The target was an acylphosphatase from Caldilineae, possibly a single domain of the protein.

Target sequence: MSQDATQSPGTSNDARLEARIYGRVQGVGFRYFVLEQAQTLRLTGTVRNVYFPRRMVEVVAEGPRPQLEQFLRALHRGPSMARVEQVDVQWSAARNEFSSFRIV

Starting nanobody, numbered sequentially like the target: QVQLQESGGGLVQAGGSLRLSCAASAADLSLYTAGWYRQAPGKERAAAAAASPSGFTWAADSVKGRFTISRDNAKNTVYLQMNSLKPEDTAVYYCAAQRSSDPGKLYWGQGTQVTVSS

Co-folded model of the target and the binder:
Amino acid sequence: MSQDATQSPGTSNDARLEARIYGRVQGVGFRYFVLEQAQTLRLTGTVRNVYFPRRMVEVVAEGPRPQLEQFLRALHRGPSMARVEQVDVQWSAARNEFSSFRIV
Amino acid sequence: QVQLQESGGGLVQAGGSLRLSCAASAADLSLYTAGWYRQAPGKERAAAAAASPSGFTWAADSVKGRFTISRDNAKNTVYLQMNSLKPEDTAVYYCAAQRSSDPGKLYWGQGTQVTVSS
Repeated sequence: MSQDATQSPGTSNDARLEARIYGRVQGVGFRYFVLEQAQTLRLTGTVRNVYFPRRMVEVVAEGPRPQLEQFLRALHRGPSMARVEQVDVQWSAARNEFSSFRIV
Repeated sequence: QVQLQESGGGLVQAGGSLRLSCAASAADLSLYTAGWYRQAPGKERAAAAAASPSGFTWAADSVKGRFTISRDNAKNTVYLQMNSLKPEDTAVYYCAAQRSSDPGKLYWGQGTQVTVSS
């Protein structure tokens, strides 16, 4: 998949991945792991802890679909100290909302 | 610091609908996870629905499909649309908000009574 989503024949656009990650995923370096993966894959977006009503890590990422799919595989794995039990995923077209990837 | 004001509670017959509103002041609610807890007579306060800043929503199994949470960031307000109400939904409903940067601080509204008659 091309990094140049606006130039592909058949109108290829960047995608948006929204993920909710449950399990032993807070206090184990998960957000830093996510940041490093996103920077390596040149994705934009955010990662944050959510504490109520249930603890989870919330990720929003935008970029080319193949890189987002690699990123999603990394989210299912997590850092060595994590235990990822469930990843809820929602895909959509990119909104071009972000200029970098940040922990928030 | 964050002030939360609920409205929209009242008396309704079973099968009916209500829409609760929670308006925030003194803070930008778009930066918060916001949601609704409820406390039925003799029971502990329990989460009913929540919405993250990114727009992810959650609802408890007992209300899934009947309650829908939404937010309007321009009005600094979160809503709970309650449909197909049942007598067991009778409770005081509390708006709650928490920011990711402040995990030890959960802000509460004062509550609004919802009574569902059979």

All structures were modelled, and whether a substitution strengthened, weakened or maintained binding was assessed by computation rather than measured.

The first variant was F56I/S100M. Binder F56, in CDR2, had packed against target E18, A19, R20 and E58, while S100, in CDR3, hydrogen-bonded to the backbone of target N49. The pair was predicted to impair binding severely. No reliable binding pose emerged, perhaps because a broad aromatic surface or a hydrogen-bonding hydroxyl was gone. The starting design remained the current lead.

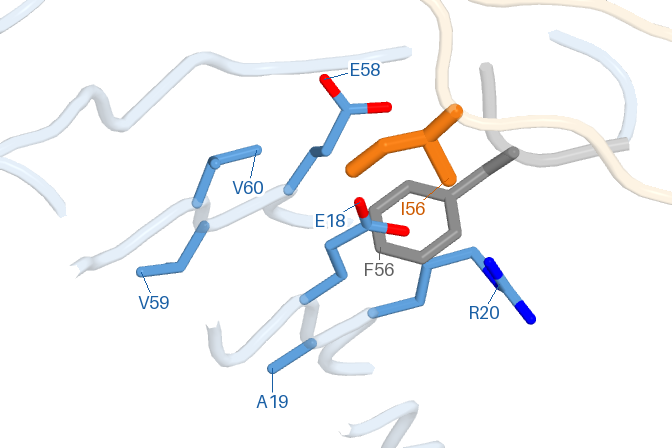
Binder F56I near target E18, A19, R20 and E58, with the old side chain gray, the new one orange and target residues blue. Throughout, dashed lines are the polar contacts of just the one model drawn; the text counts only contacts that most of the models share.

S101T altered a CDR3 serine that had no persistent contact with the target. Computed binding went up, and the variant became the current lead. Threonine made no lasting contact either, so the interface offered no explanation, though a β-branched residue might have steadied the loop.

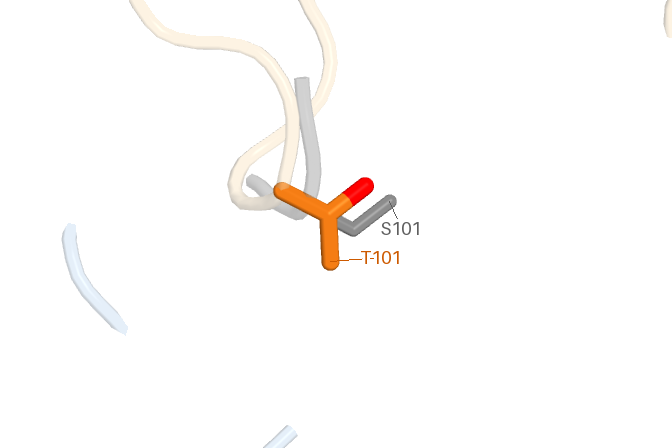
Binder S101T, with no target residue near enough to draw.

S52T/S54A replaced two CDR2 serines, both hydrogen-bonded to target E58. The combination was computed to be favorable and was carried forward. Binder T52 kept its hydrogen bond and added packing against target V50 and E58, while A54 rested on E58. One hydroxyl may have sufficed for the carboxylate, with added nonpolar contact supplying the gain, but the two contributions were not separated.

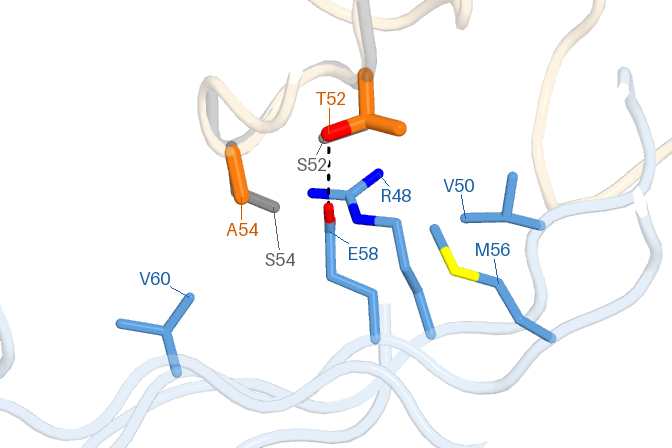
Binder S52T/S54A with target R48, V50, M56, E58 and V60.

T52H put an imidazole in place of the binder threonine touching target V50 and E58. It was expected to hurt badly and was dropped. Histidine lay against target M56 instead, and a new hydrogen bond from the binder's A54 backbone to target E58 did not compensate. The ring was probably too large to take threonine's place.

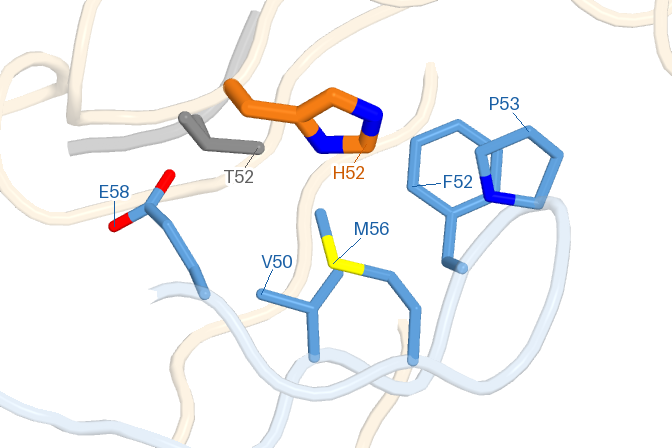
Binder T52H with target V50, F52, P53, M56 and E58.

In A34S/L106H, the binder's CDR1 alanine had only grazed target F52, whereas its CDR3 leucine had packed against that ring. Computed binding went down, and the current lead stayed. Both new residues made only marginal contact with target F52, suggesting that the polar replacements covered this hydrophobic side chain less well.

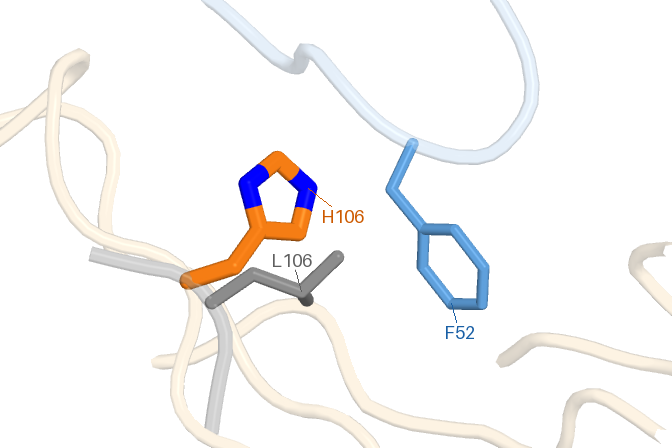
Binder L106H beside target F52.

G35S/A97R enlarged two small binder residues, in CDR1 and CDR3, that had each brushed target F52. The variant was computed to be strongly unfavorable and was discarded. It could not be placed reliably on the target. Extra bulk or charge may have disturbed the pocket around the phenyl ring, though neither substitution was tested alone.

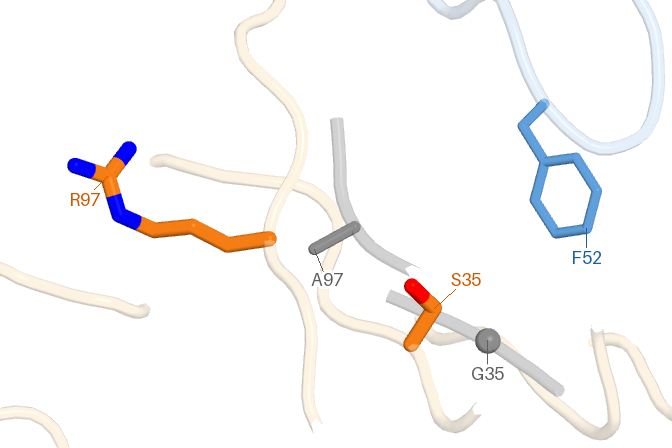
Binder G35S/A97R near target F52.

A50S/A54I changed two CDR2 alanines, the first packed against target P53 and the second against target E58. The pair was predicted to improve binding and became the current lead. Binder S50 only skimmed the proline, but I54 reached across target E18, E58 and V60. Broader coverage of the valine and the glutamates' aliphatic stems was a plausible reason, although a contribution from serine could not be excluded.

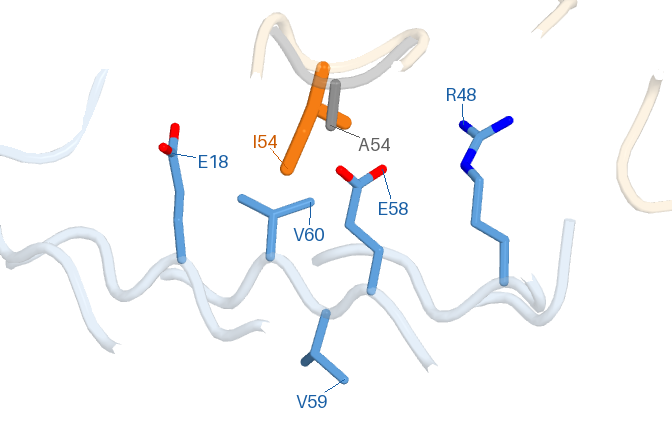
Binder A54I with target E18, R48, E58, V59 and V60.

S50I/I54H revisited those binder positions, replacing the serine near target P53 and the isoleucine on target E18, E58 and V60. Computed binding fell sharply, so the current lead was kept. The model found no dependable pose. Isoleucine may have crowded the target proline, or histidine may have fitted poorly against the strands.

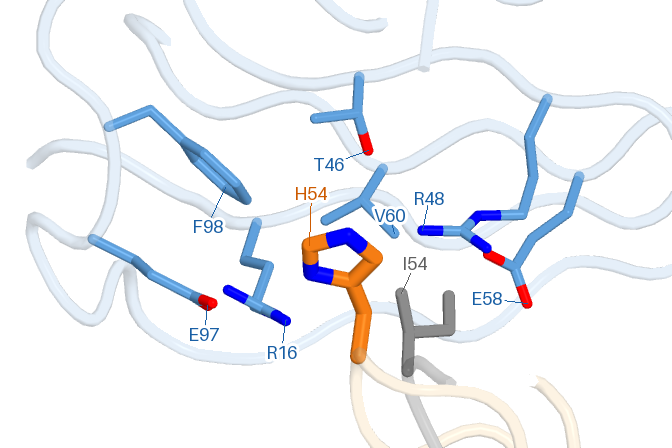
Binder I54H with nearby target residues including T46, R48, E58 and V60.

G104N/K105H involved two CDR3 residues without stable target contacts. This variant was expected to help, and both substitutions were retained. The new residues also stayed clear of the target, leaving the gain unexplained by contacts. Reduced loop flexibility or reduced positive charge might have contributed.

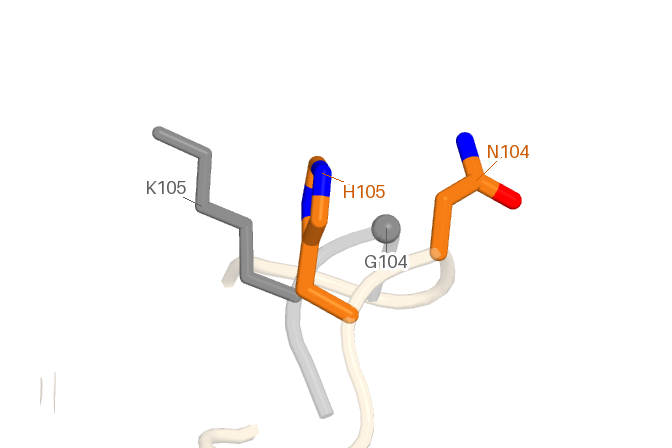
Binder G104N/K105H, with no target residue close enough to show.

T52S removed one methyl group from the binder residue that packed on target V50 and E58 and hydrogen-bonded to the latter. A large impairment of binding was predicted, and threonine stayed. Serine preserved the hydrogen bond but lost both packing contacts. This isolated the methyl group and suggested that it had also contributed to the gain from S52T/S54A.

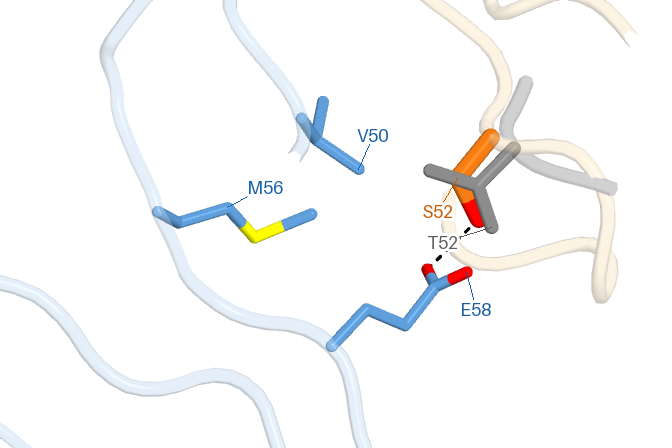
Binder T52S with target V50, M56 and E58.

W58L/A96S changed the CDR2 tryptophan lying against target P53 and the CDR3 alanine packed against target F52. Together they were expected to hurt greatly and were not kept. No credible complex was obtained. Aromatic rings stack well on proline, so losing the ring could have mattered, as could placing a hydroxyl beside the target phenylalanine.

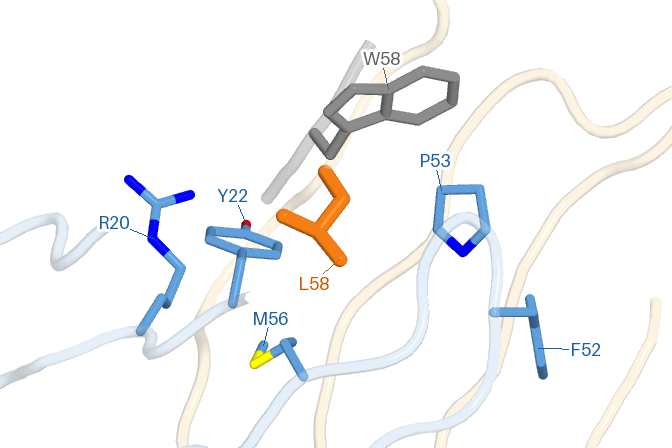
Binder W58L with target R20, Y22, F52, P53 and M56.

P53Y replaced the binder's CDR2 proline, which had rested against target R48. Computed binding dropped steeply, leaving the current lead unchanged. Tyrosine touched target R48 and V50, but binder T33 lost its contact with target V50 and binder A96 lost target F52. The larger side chain, or the loss of proline's backbone constraint, probably shifted the interface.

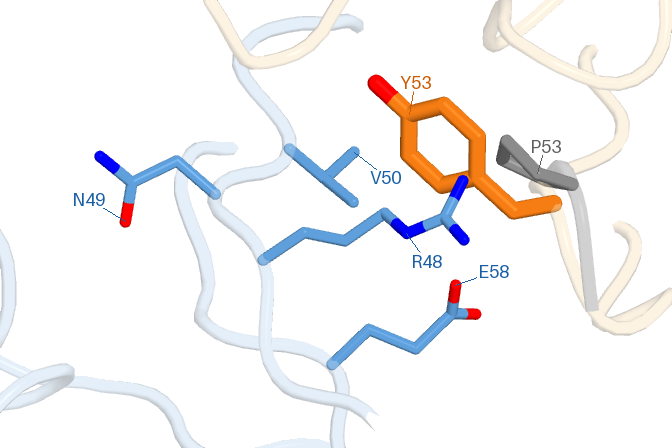
Binder P53Y with target R48, N49, V50 and E58.

I54S/W58Y exchanged the binder isoleucine on target E18, E58 and V60 and the binder tryptophan on target P53. Binding was predicted to be about the same, and the current lead stood. Binder S54 hydrogen-bonded to target R48 and E58, while Y58 still packed on the proline. Binder A47 gained contact with target P53, binder F56 reached target V60, and the binder's T57 backbone hydrogen-bonded to target R20, although binder T33 lost target V50. The new interactions apparently offset the lost packing.

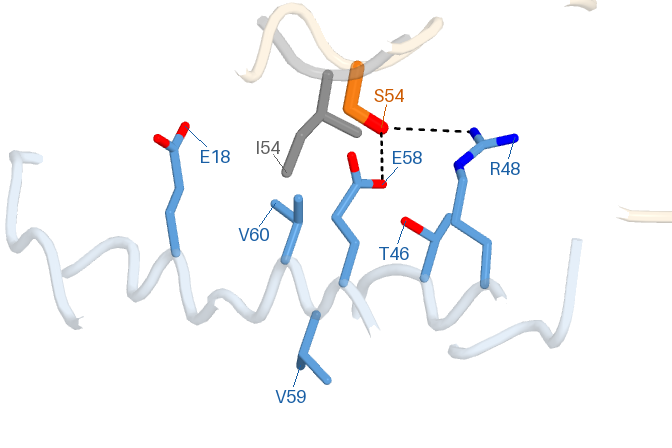
Binder I54S with target residues including E18, R48, E58 and V60.

W58R/L106Y substituted the binder side chains covering target P53 and F52, respectively. The combination was computed to be highly unfavorable and was set aside. Its position on the target was uncertain. Arginine would have brought positive charge near target R20 while removing an aromatic ring, and tyrosine may have been too large beside target F52. Either could have been responsible.

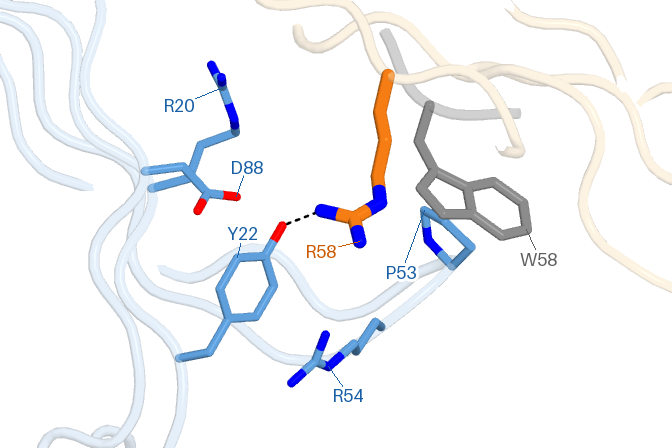
Binder W58R with target R20, Y22, P53, R54 and D88.

T33V/P53Y changed the CDR1 threonine packed on target V50 and F52 along with the binder proline on target R48. The pair was predicted to impair binding heavily and was not adopted. No well-defined pose was found. Since P53Y alone had been strongly unfavorable in the model, this said little about valine, except that it provided no rescue.

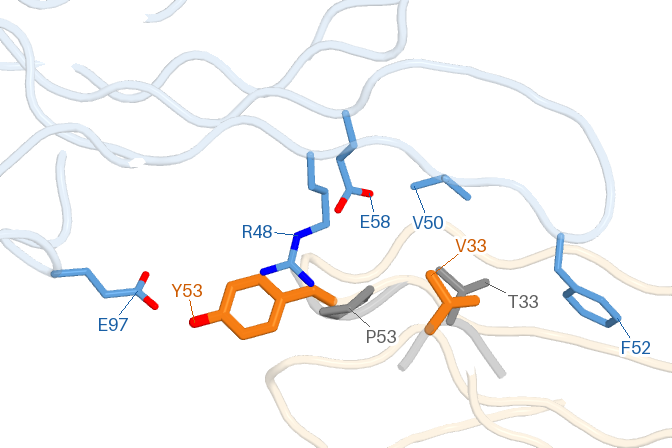
Binder T33V/P53Y with target R48, V50, F52, E58 and E97.

I54G removed the binder side chain spanning target E18, E58 and V60. It was expected to hurt, and isoleucine was retained. Glycine made a backbone hydrogen bond to target E58, but the side-chain packing vanished, as did binder T33's contact with target V50. Glycine could supply neither isoleucine's surface nor serine's hydroxyl, and may also have loosened CDR2.

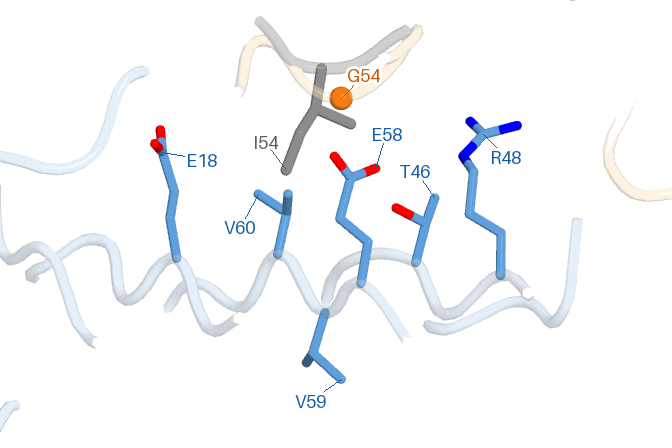
Binder I54G with target residues including E18, R48, E58 and V60.

Q98Y replaced the CDR3 glutamine packed against target Y51 and F52. Computed binding went far down, and the current lead held. Tyrosine packed on both residues and hydrogen-bonded to their backbone, yet binder T33 lost target V50 and F52, and binder A96 lost target F52. The ring seemed to win its own contacts by displacing the target loop from its other partners.

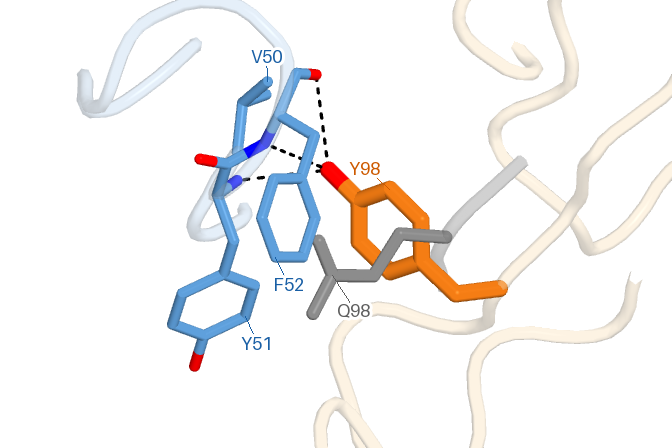
Binder Q98Y with target V50, Y51 and F52.

The best design overall carried A50S/S52T/S54I/S101T/G104N/K105H relative to the start. It was predicted to bind much better than the starting nanobody, and its interface was modelled with confidence.

Final sequence: QVQLQESGGGLVQAGGSLRLSCAASAADLSLYTAGWYRQAPGKERAAAASATPIGFTWAADSVKGRFTISRDNAKNTVYLQMNSLKPEDTAVYYCAAQRSTDPNHLYWGQGTQVTVSS

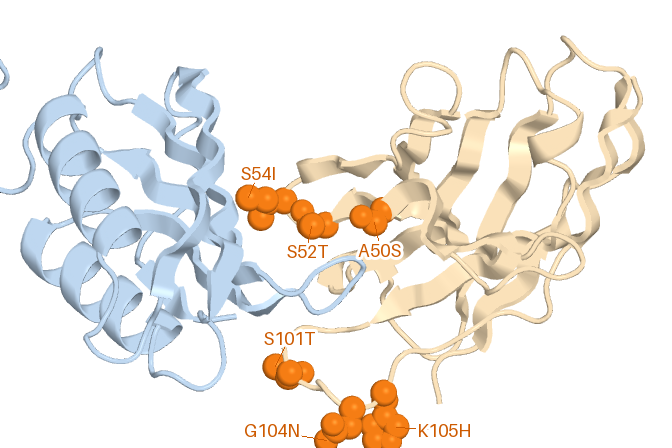
The final complex, with the target pale blue, the binder pale orange and side chains differing from the start shown as orange spheres.

The predictions favored a binder that enclosed the target's Y51–F52–P53 loop without crowding it. Target F52 was surrounded by binder T33, framework Y37, A96, Q98 and L106, with small residues at binder 34, 35 and 97 nearby. Target Y51 met binder Q98 and P103 and hydrogen-bonded to the backbone of binder S100, which also packed on target R48 and hydrogen-bonded to the backbone of target V104. For target P53, the results pointed to a small residue at binder 50 and an aromatic one at binder 58, either tryptophan or, alongside S54, tyrosine.

On the target's strands, the clearest preference was threonine at binder 52, combining a hydroxyl for target E58 with a methyl for nonpolar packing near target V50. Proline was preferred to tyrosine at binder 53, against target R48, and binder F56 covered target E18 through R20 and E58. Binder 54 worked best with a side chain that engaged the target, through isoleucine's packing or, alongside Y58, serine's hydrogen bonds. CDR3 substitutions outside the contact surface also improved computed binding, for reasons that remained unclear.

The predictions argued against histidine or serine at binder 52, tyrosine at 53 or 98, glycine at 54, and the paired substitutions that added bulk or polarity around target F52. New contacts brought no predicted benefit when they came at the cost of the packing around that ring.